User: This site on the transcriptional regulator CitB mixes greasy side chains with charges of both signs. How can a 93-residue minibinder cover the former without stranding the latter?

Target: MDSITTLIVEDEPMLAEILVDTIKLFPQFSIVGIADKLESAKKQIRLYQPQLILLDNFLPDGKGIDLIRHTISTNYTGRIIFHYRRQS

Starting binder: MSIKEKLKALVRALMKLQAEFTNEEYEYGFGPDLERDEDGERVFFVVFYRVPKDAGQLDKLEAIEEIAVLRVPASAPVAEMVARVRREAERRQ

Computed backbone of the complex, before any changes:
Amino acid sequence: MDSITTLIVEDEPMLAEILVDTIKLFPQFSIVGIADKLESAKKQIRLYQPQLILLDNFLPDGKGIDLIRHTISTNYTGRIIFHYRRQS
Amino acid sequence: MSIKEKLKALVRALMKLQAEFTNEEYEYGFGPDLERDEDGERVFFVVFYRVPKDAGQLDKLEAIEEIAVLRVPASAPVAEMVARVRREAERRQ
């Protein structure tokens, strides 16, 4: 069974580490990268063509919706799942 | 158990819950976060939510329905926090 290539978009290192460690418990997923900001996420989507993106809705250089707009403009066909955070 | 280990256990359980509850109408998910209180102490939050599958990708963030908001560490054990999330998700069915 082929694994689902996954990009994690999360700017907080401890949360990113937790996500990586937890996702590794599920063999159907394969982590191809971690992006801590919007610019890095755009580059890694192009580079890795991930099948799944776990996306924080707030990033230091933009919002999660800005990444969604980028994926539409570049015809990305994978899935995006939000790490929804409440704006405080 | 450390806060990091509690968060890992919680995230693992919530990943299973989101897969269990996701159906033809709704995609379930969660978002952990880290903030600091007035004393500089780290406070972890987790929001468990759902979003209609028929929402356009640009509309999904605004269509999110919050199911539960968990403050971590609470005095409650991880299993109790997960049971609360399950009850709230079941109430929407």

Expert: We can compare each design with the reference, the best so far. Every structure and binding effect here is computed rather than measured.

User: Binder Arg12, in helix 1, touches target Leu25. Does R12H raise, lower or preserve predicted binding?

Expert: It raises it greatly, making this the reference. His12 reaches target Thr22 and Phe26 as well as Leu25. A compact ring probably fits this largely nonpolar patch better than a long, charged chain.

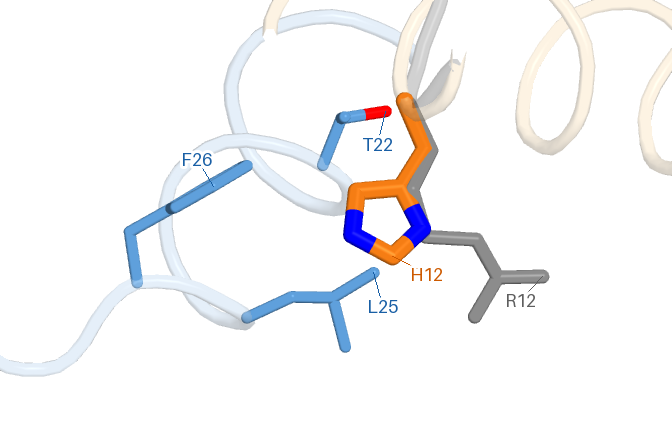
R12H beside target Thr22, Leu25 and Phe26, with the old side chain gray, the new orange and target residues blue. Only one of the repeated predictions is pictured each time, with dashes for its possible hydrogen bonds; the description keeps to bonds found in a majority of the models.

User: Binder Asp33, in strand 1, forms a salt bridge with target Arg85. With D33R, is binding predicted to drop?

Expert: Yes, steeply, so the reference stands. No reliable pose emerges, possibly because attraction to Arg85 becomes repulsion without compensation in this design.

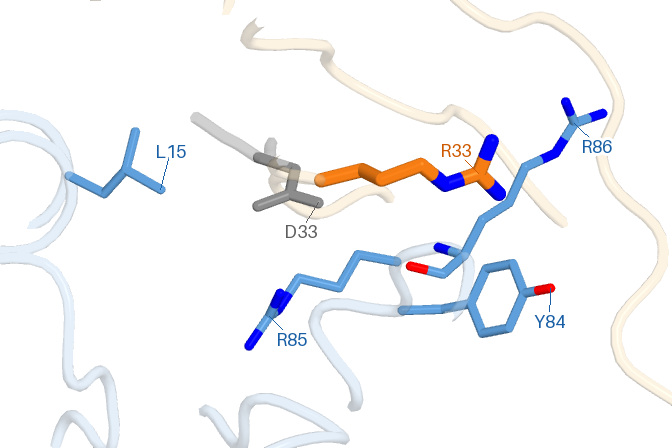
D33R laid onto the earlier design's pose, near target Leu15, Tyr84, Arg85 and Arg86.

User: Binder His12 rests on target Thr22, Leu25 and Phe26. What would you anticipate from H12Q?

Expert: A predicted decline. Glutamine keeps the first two contacts but misses Phe26, suggesting that the histidine ring matters.

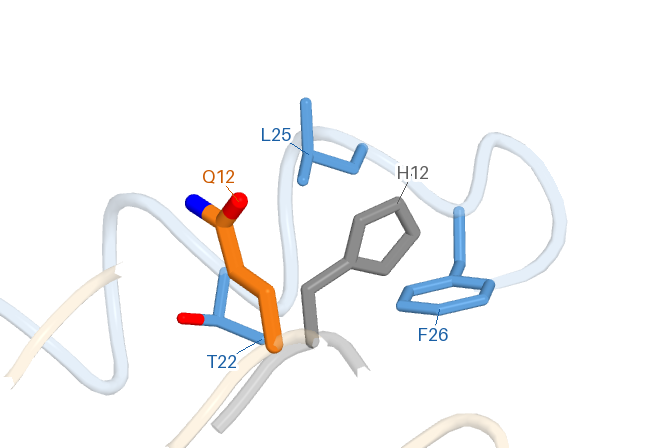
H12Q with target Thr22, Leu25 and Phe26.

User: Binder Lys4, in helix 1, lies against target Met14 and Ile18 and pairs with Glu17. Does K4M make the binder stick better?

Expert: No, predicted binding is much worse. Methionine still touches Met14 and Ile18, but greasy contact apparently cannot replace the salt bridge. Binder Leu34 and Phe44 also lose contacts.

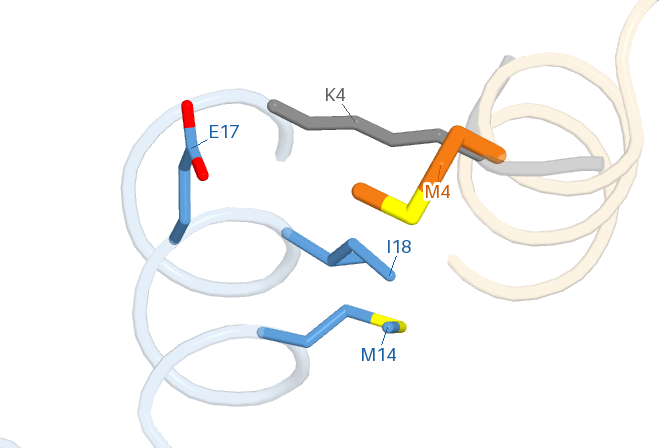
K4M with target Met14, Glu17 and Ile18.

User: Binder Gly31, in strand 1, grazes target His83 and Tyr84; binder Val47, in strand 2, meets that tyrosine. Would G31F+V47Y hold more firmly?

Expert: No, far less firmly in the prediction, with no dependable pose. The added rings may crowd the interface, though neither change can be blamed individually.

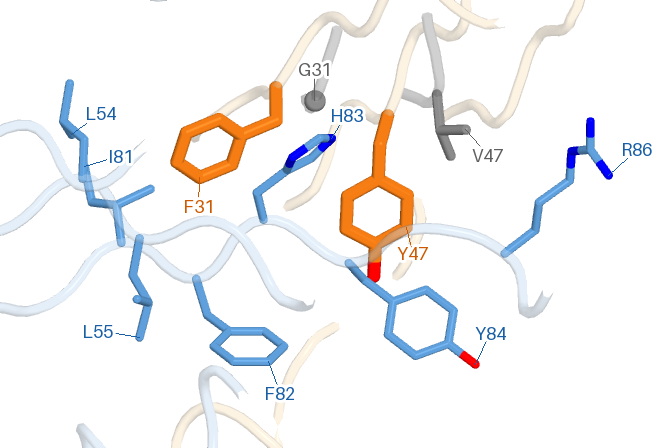
G31F+V47Y with target residues including Phe82, His83 and Tyr84.

User: Binder Glu27, in strand 1, pairs with target Arg79. Does E27K raise, lower or preserve binding?

Expert: It lowers predicted binding sharply. Lys27 finds no lasting partner, and binder helix 1 loses contacts too. The target's arginine probably repels the reversed charge.

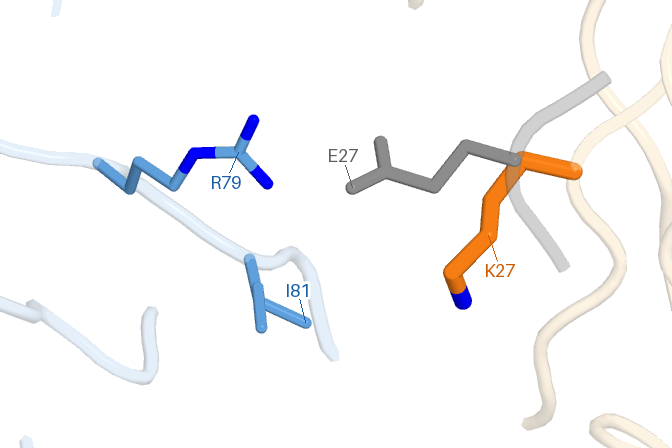
E27K with target Arg79 and Ile81.

User: Binder Ser2, in a loop, has no regular target contact, while Pro32, in strand 1, touches target Leu15 and His83. Assuming S2T+P32A, is binding predicted to drop?

Expert: No, it is predicted to rise, and both changes enter the reference. Thr2 remains unengaged, but Ala32's backbone hydrogen-bonds to target His83, and binder Phe30 gains a backbone hydrogen bond with target Tyr84. Replacing proline frees a backbone NH and plausibly improves strand pairing, although neither change is tested alone.

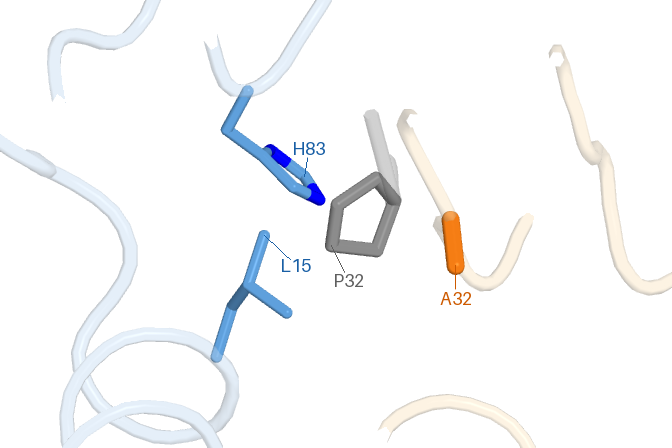
P32A with target Leu15 and His83.

User: Binder Glu27 pairs with target Arg79 and touches Ile81; binder Leu58, in helix 2, meets target Ile65, Arg69 and Ile72. What would you expect from E27I+L58I?

Expert: A large predicted decline, leaving the pose uncertain. The missing charge, isoleucine's branching near the helix backbone, or both could be responsible.

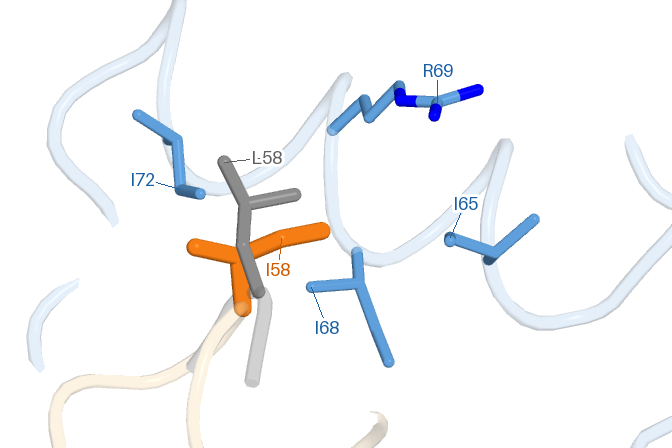
L58I with target Ile65, Ile68, Arg69 and Ile72.

User: Binder Phe30, in strand 1, leans on target His83 and bonds to Tyr84 through the backbone. Does F30E improve sticking?

Expert: No, modelled binding is far worse, with no convincing placement. A carboxylate is probably costly to bury where the ring sat.

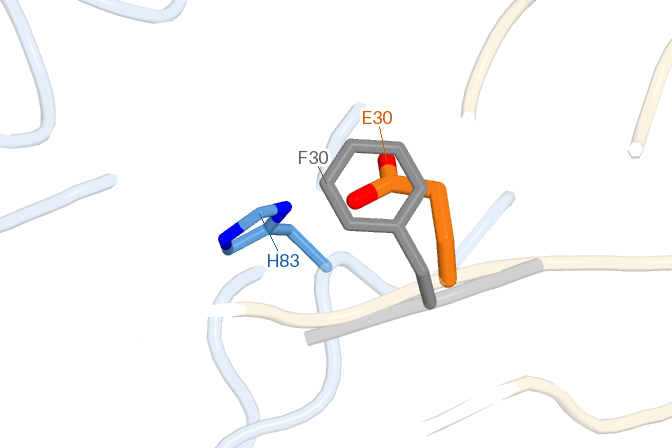
F30E with target His83.

User: Binder Tyr49, in strand 2, touches target Phe82 and Tyr84 and hydrogen-bonds to Phe82's backbone. Would Y49H grip more firmly?

Expert: No, the predicted grip is much weaker. Histidine keeps both interactions with Phe82 but loses Tyr84, as does the packing of binder Glu66. The hydrogen bond alone seems insufficient without the larger ring.

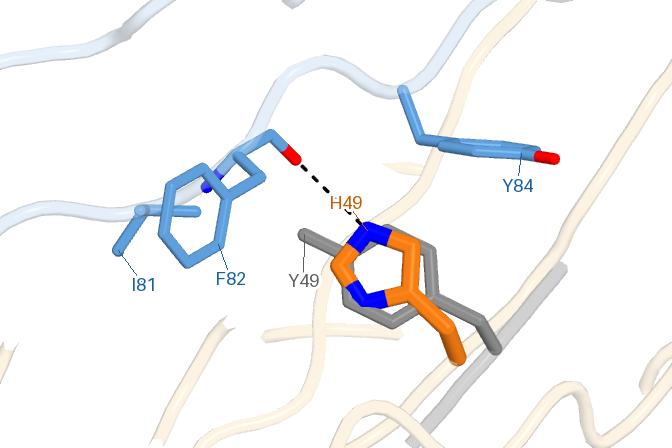
Y49H with target Ile81, Phe82 and Tyr84.

User: Binder Glu66, in strand 3, hydrogen-bonds to target Tyr84 and forms a salt bridge with Arg86. Does E66L raise, lower or preserve binding?

Expert: It greatly lowers computed binding, and no pose is trustworthy. Leucine can make neither polar interaction, which likely explains the loss.

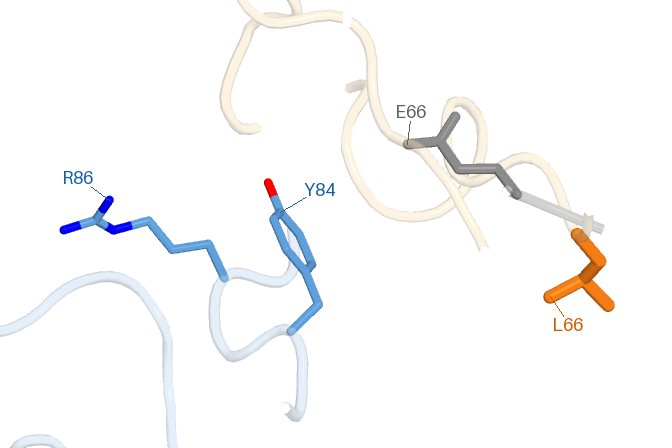
E66L with target Tyr84 and Arg86.

User: Binder His12 still covers target Thr22, Leu25 and Phe26. With H12S, is binding predicted to drop?

Expert: Yes, heavily. Serine only brushes those residues and is presumably too small to fill the patch.

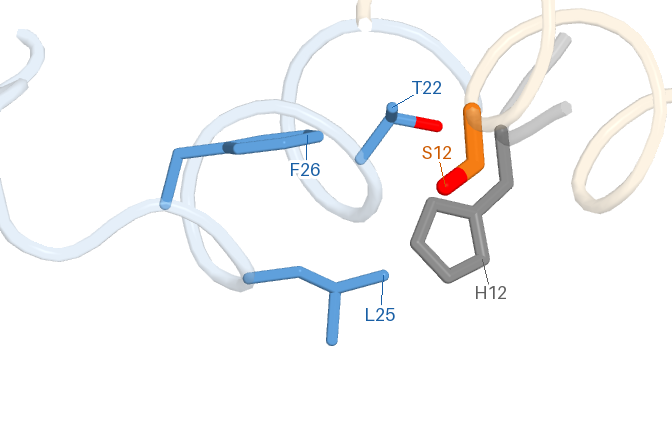
H12S with target Thr22, Leu25 and Phe26.

User: Binder Leu58 sits against target Ile65, Arg69 and Ile72. What do you anticipate from L58E?

Expert: A large predicted decline. Glutamate retains only Ile72 and forms no salt bridge with Arg69, so this spot appears to prefer nonpolar bulk.

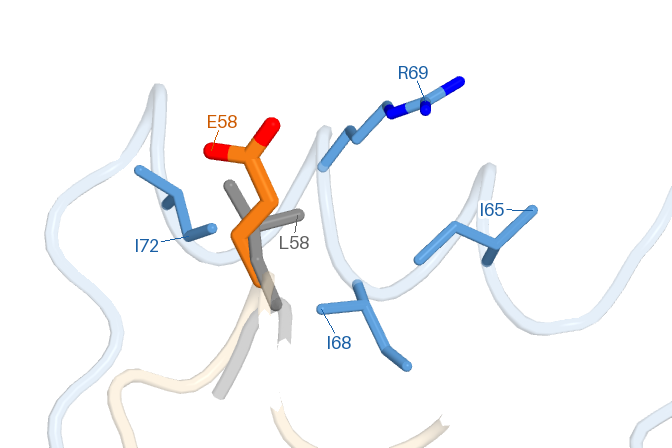
L58E with target Ile65, Ile68, Arg69 and Ile72.

User: Binder Leu61, in helix 2, contacts target Ile65 and Phe82. Does L61I make it stick better?

Expert: No, predicted binding is much worse. Isoleucine keeps both partners and adds target Ile68, so the contacts don't explain the result. Its lower helix propensity may contribute.

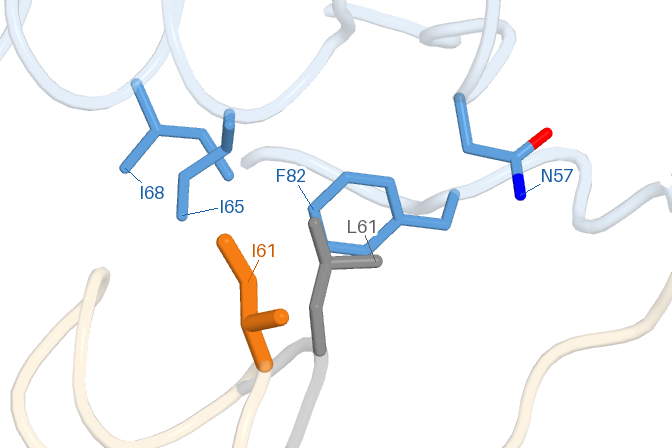
L61I with target Asn57, Ile65, Ile68 and Phe82.

User: Binder Met15, in helix 1, nestles against target Thr22, Ile23 and Phe26. Would M15K hold more firmly?

Expert: No, far less firmly, by prediction. Lysine loses Ile23, while binder His12 leaves target Phe26 and gains a hydrogen bond to Thr22. Charge probably suits this greasy patch poorly.

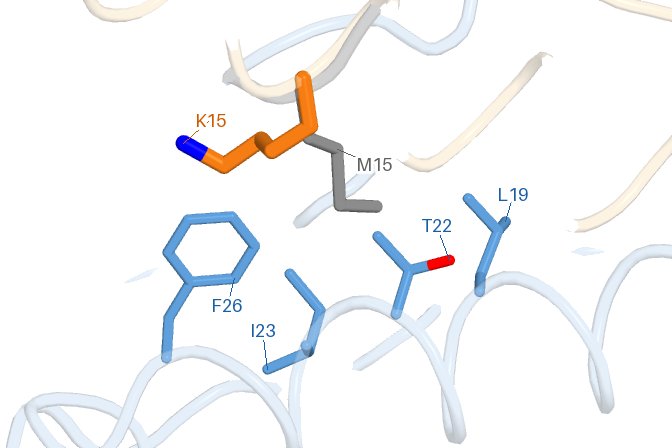
M15K with target Leu19, Thr22, Ile23 and Phe26.

User: Binder Asp33 still pairs with target Arg85. In the current reference, does D33R raise, lower or preserve binding?

Expert: It raises predicted binding, and this becomes the reference. Arg33 forms salt bridges with target Glu10 and Asp56 and touches Leu15 and Arg85, despite the latter's like charge; binder Tyr49 loses its packing against target Phe82. Only S2T+P32A separates this from the earlier D33R design, so improved strand pairing may let arginine reach the acids.

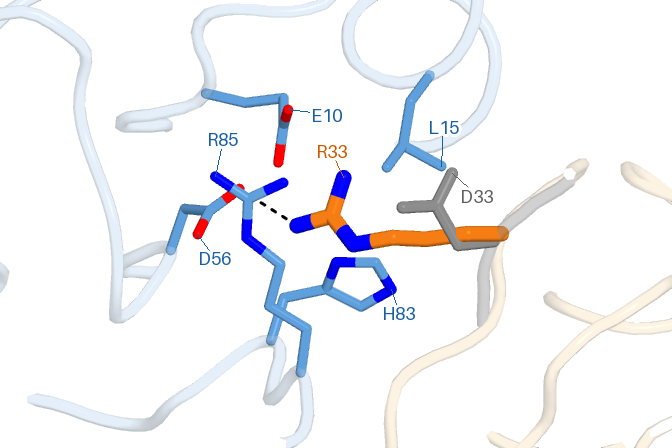
D33R with target Glu10, Leu15, Asp56, His83 and Arg85.

User: Binder Met15 touches target Thr22, Ile23 and Phe26; binder Phe30 engages target His83 and the Tyr84 backbone. Given M15F+F30M, is binding predicted to drop?

Expert: Yes, sharply. Phe15 keeps those partners and adds target Phe29, while Met30 retains His83 but loses the backbone bond. Weaker strand pairing could outweigh the added packing, but the two effects cannot be separated.

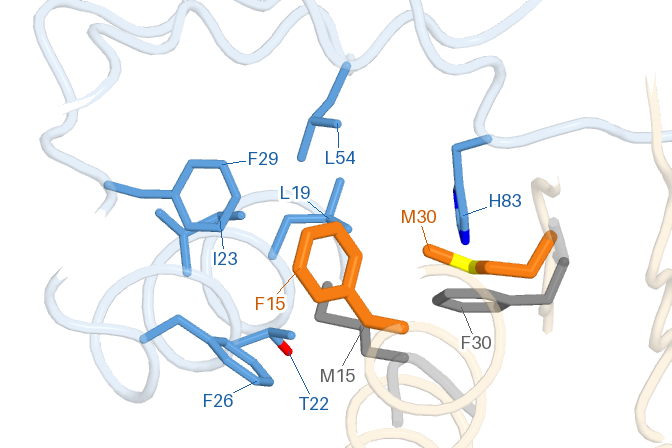
M15F+F30M with target residues including Thr22, Ile23, Phe26, Phe29 and His83.

User: Which design comes out best?

Expert: The one carrying S2T+R12H+P32A+D33R, predicted to bind far better than the start, with a confidently modelled interface.

Its sequence: MTIKEKLKALVHALMKLQAEFTNEEYEYGFGARLERDEDGERVFFVVFYRVPKDAGQLDKLEAIEEIAVLRVPASAPVAEMVARVRREAERRQ

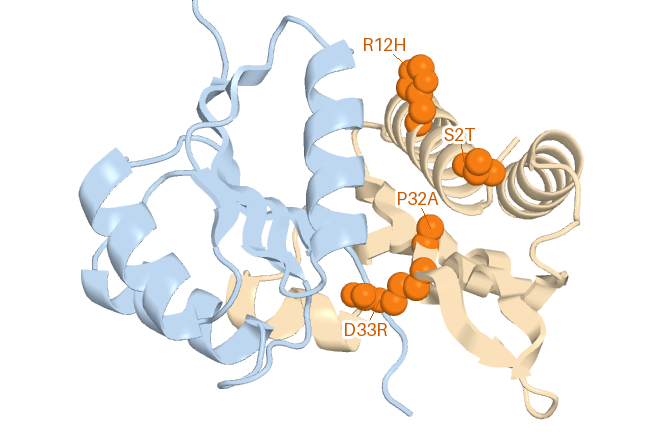
The whole final complex, with the target pale blue, the binder pale orange and side chains differing from the start as orange spheres.

User: What does this target want from a binder?

Expert: Against the target's helices, the predictions favor closely fitting binder side chains: a histidine ring at 12, methionine at 15, and leucines at 58 and 61. Along target Phe82 to Tyr84, they favor binder aromatics Phe30 and Tyr49 and a backbone free to hydrogen-bond at 32.

They also favor matched charges: binder Lys4 with target Glu17, binder Glu27 with target Arg79, and binder Glu66 with target Arg86. Binder Arg33 suits target Glu10 and Asp56, but is favored only in the design carrying S2T+P32A.

The predictions argue against putting charge at binder positions 15, 30 or 58, shrinking 12 or 49, enlarging 31 and 47 together, or assuming that isoleucine can stand in for leucine.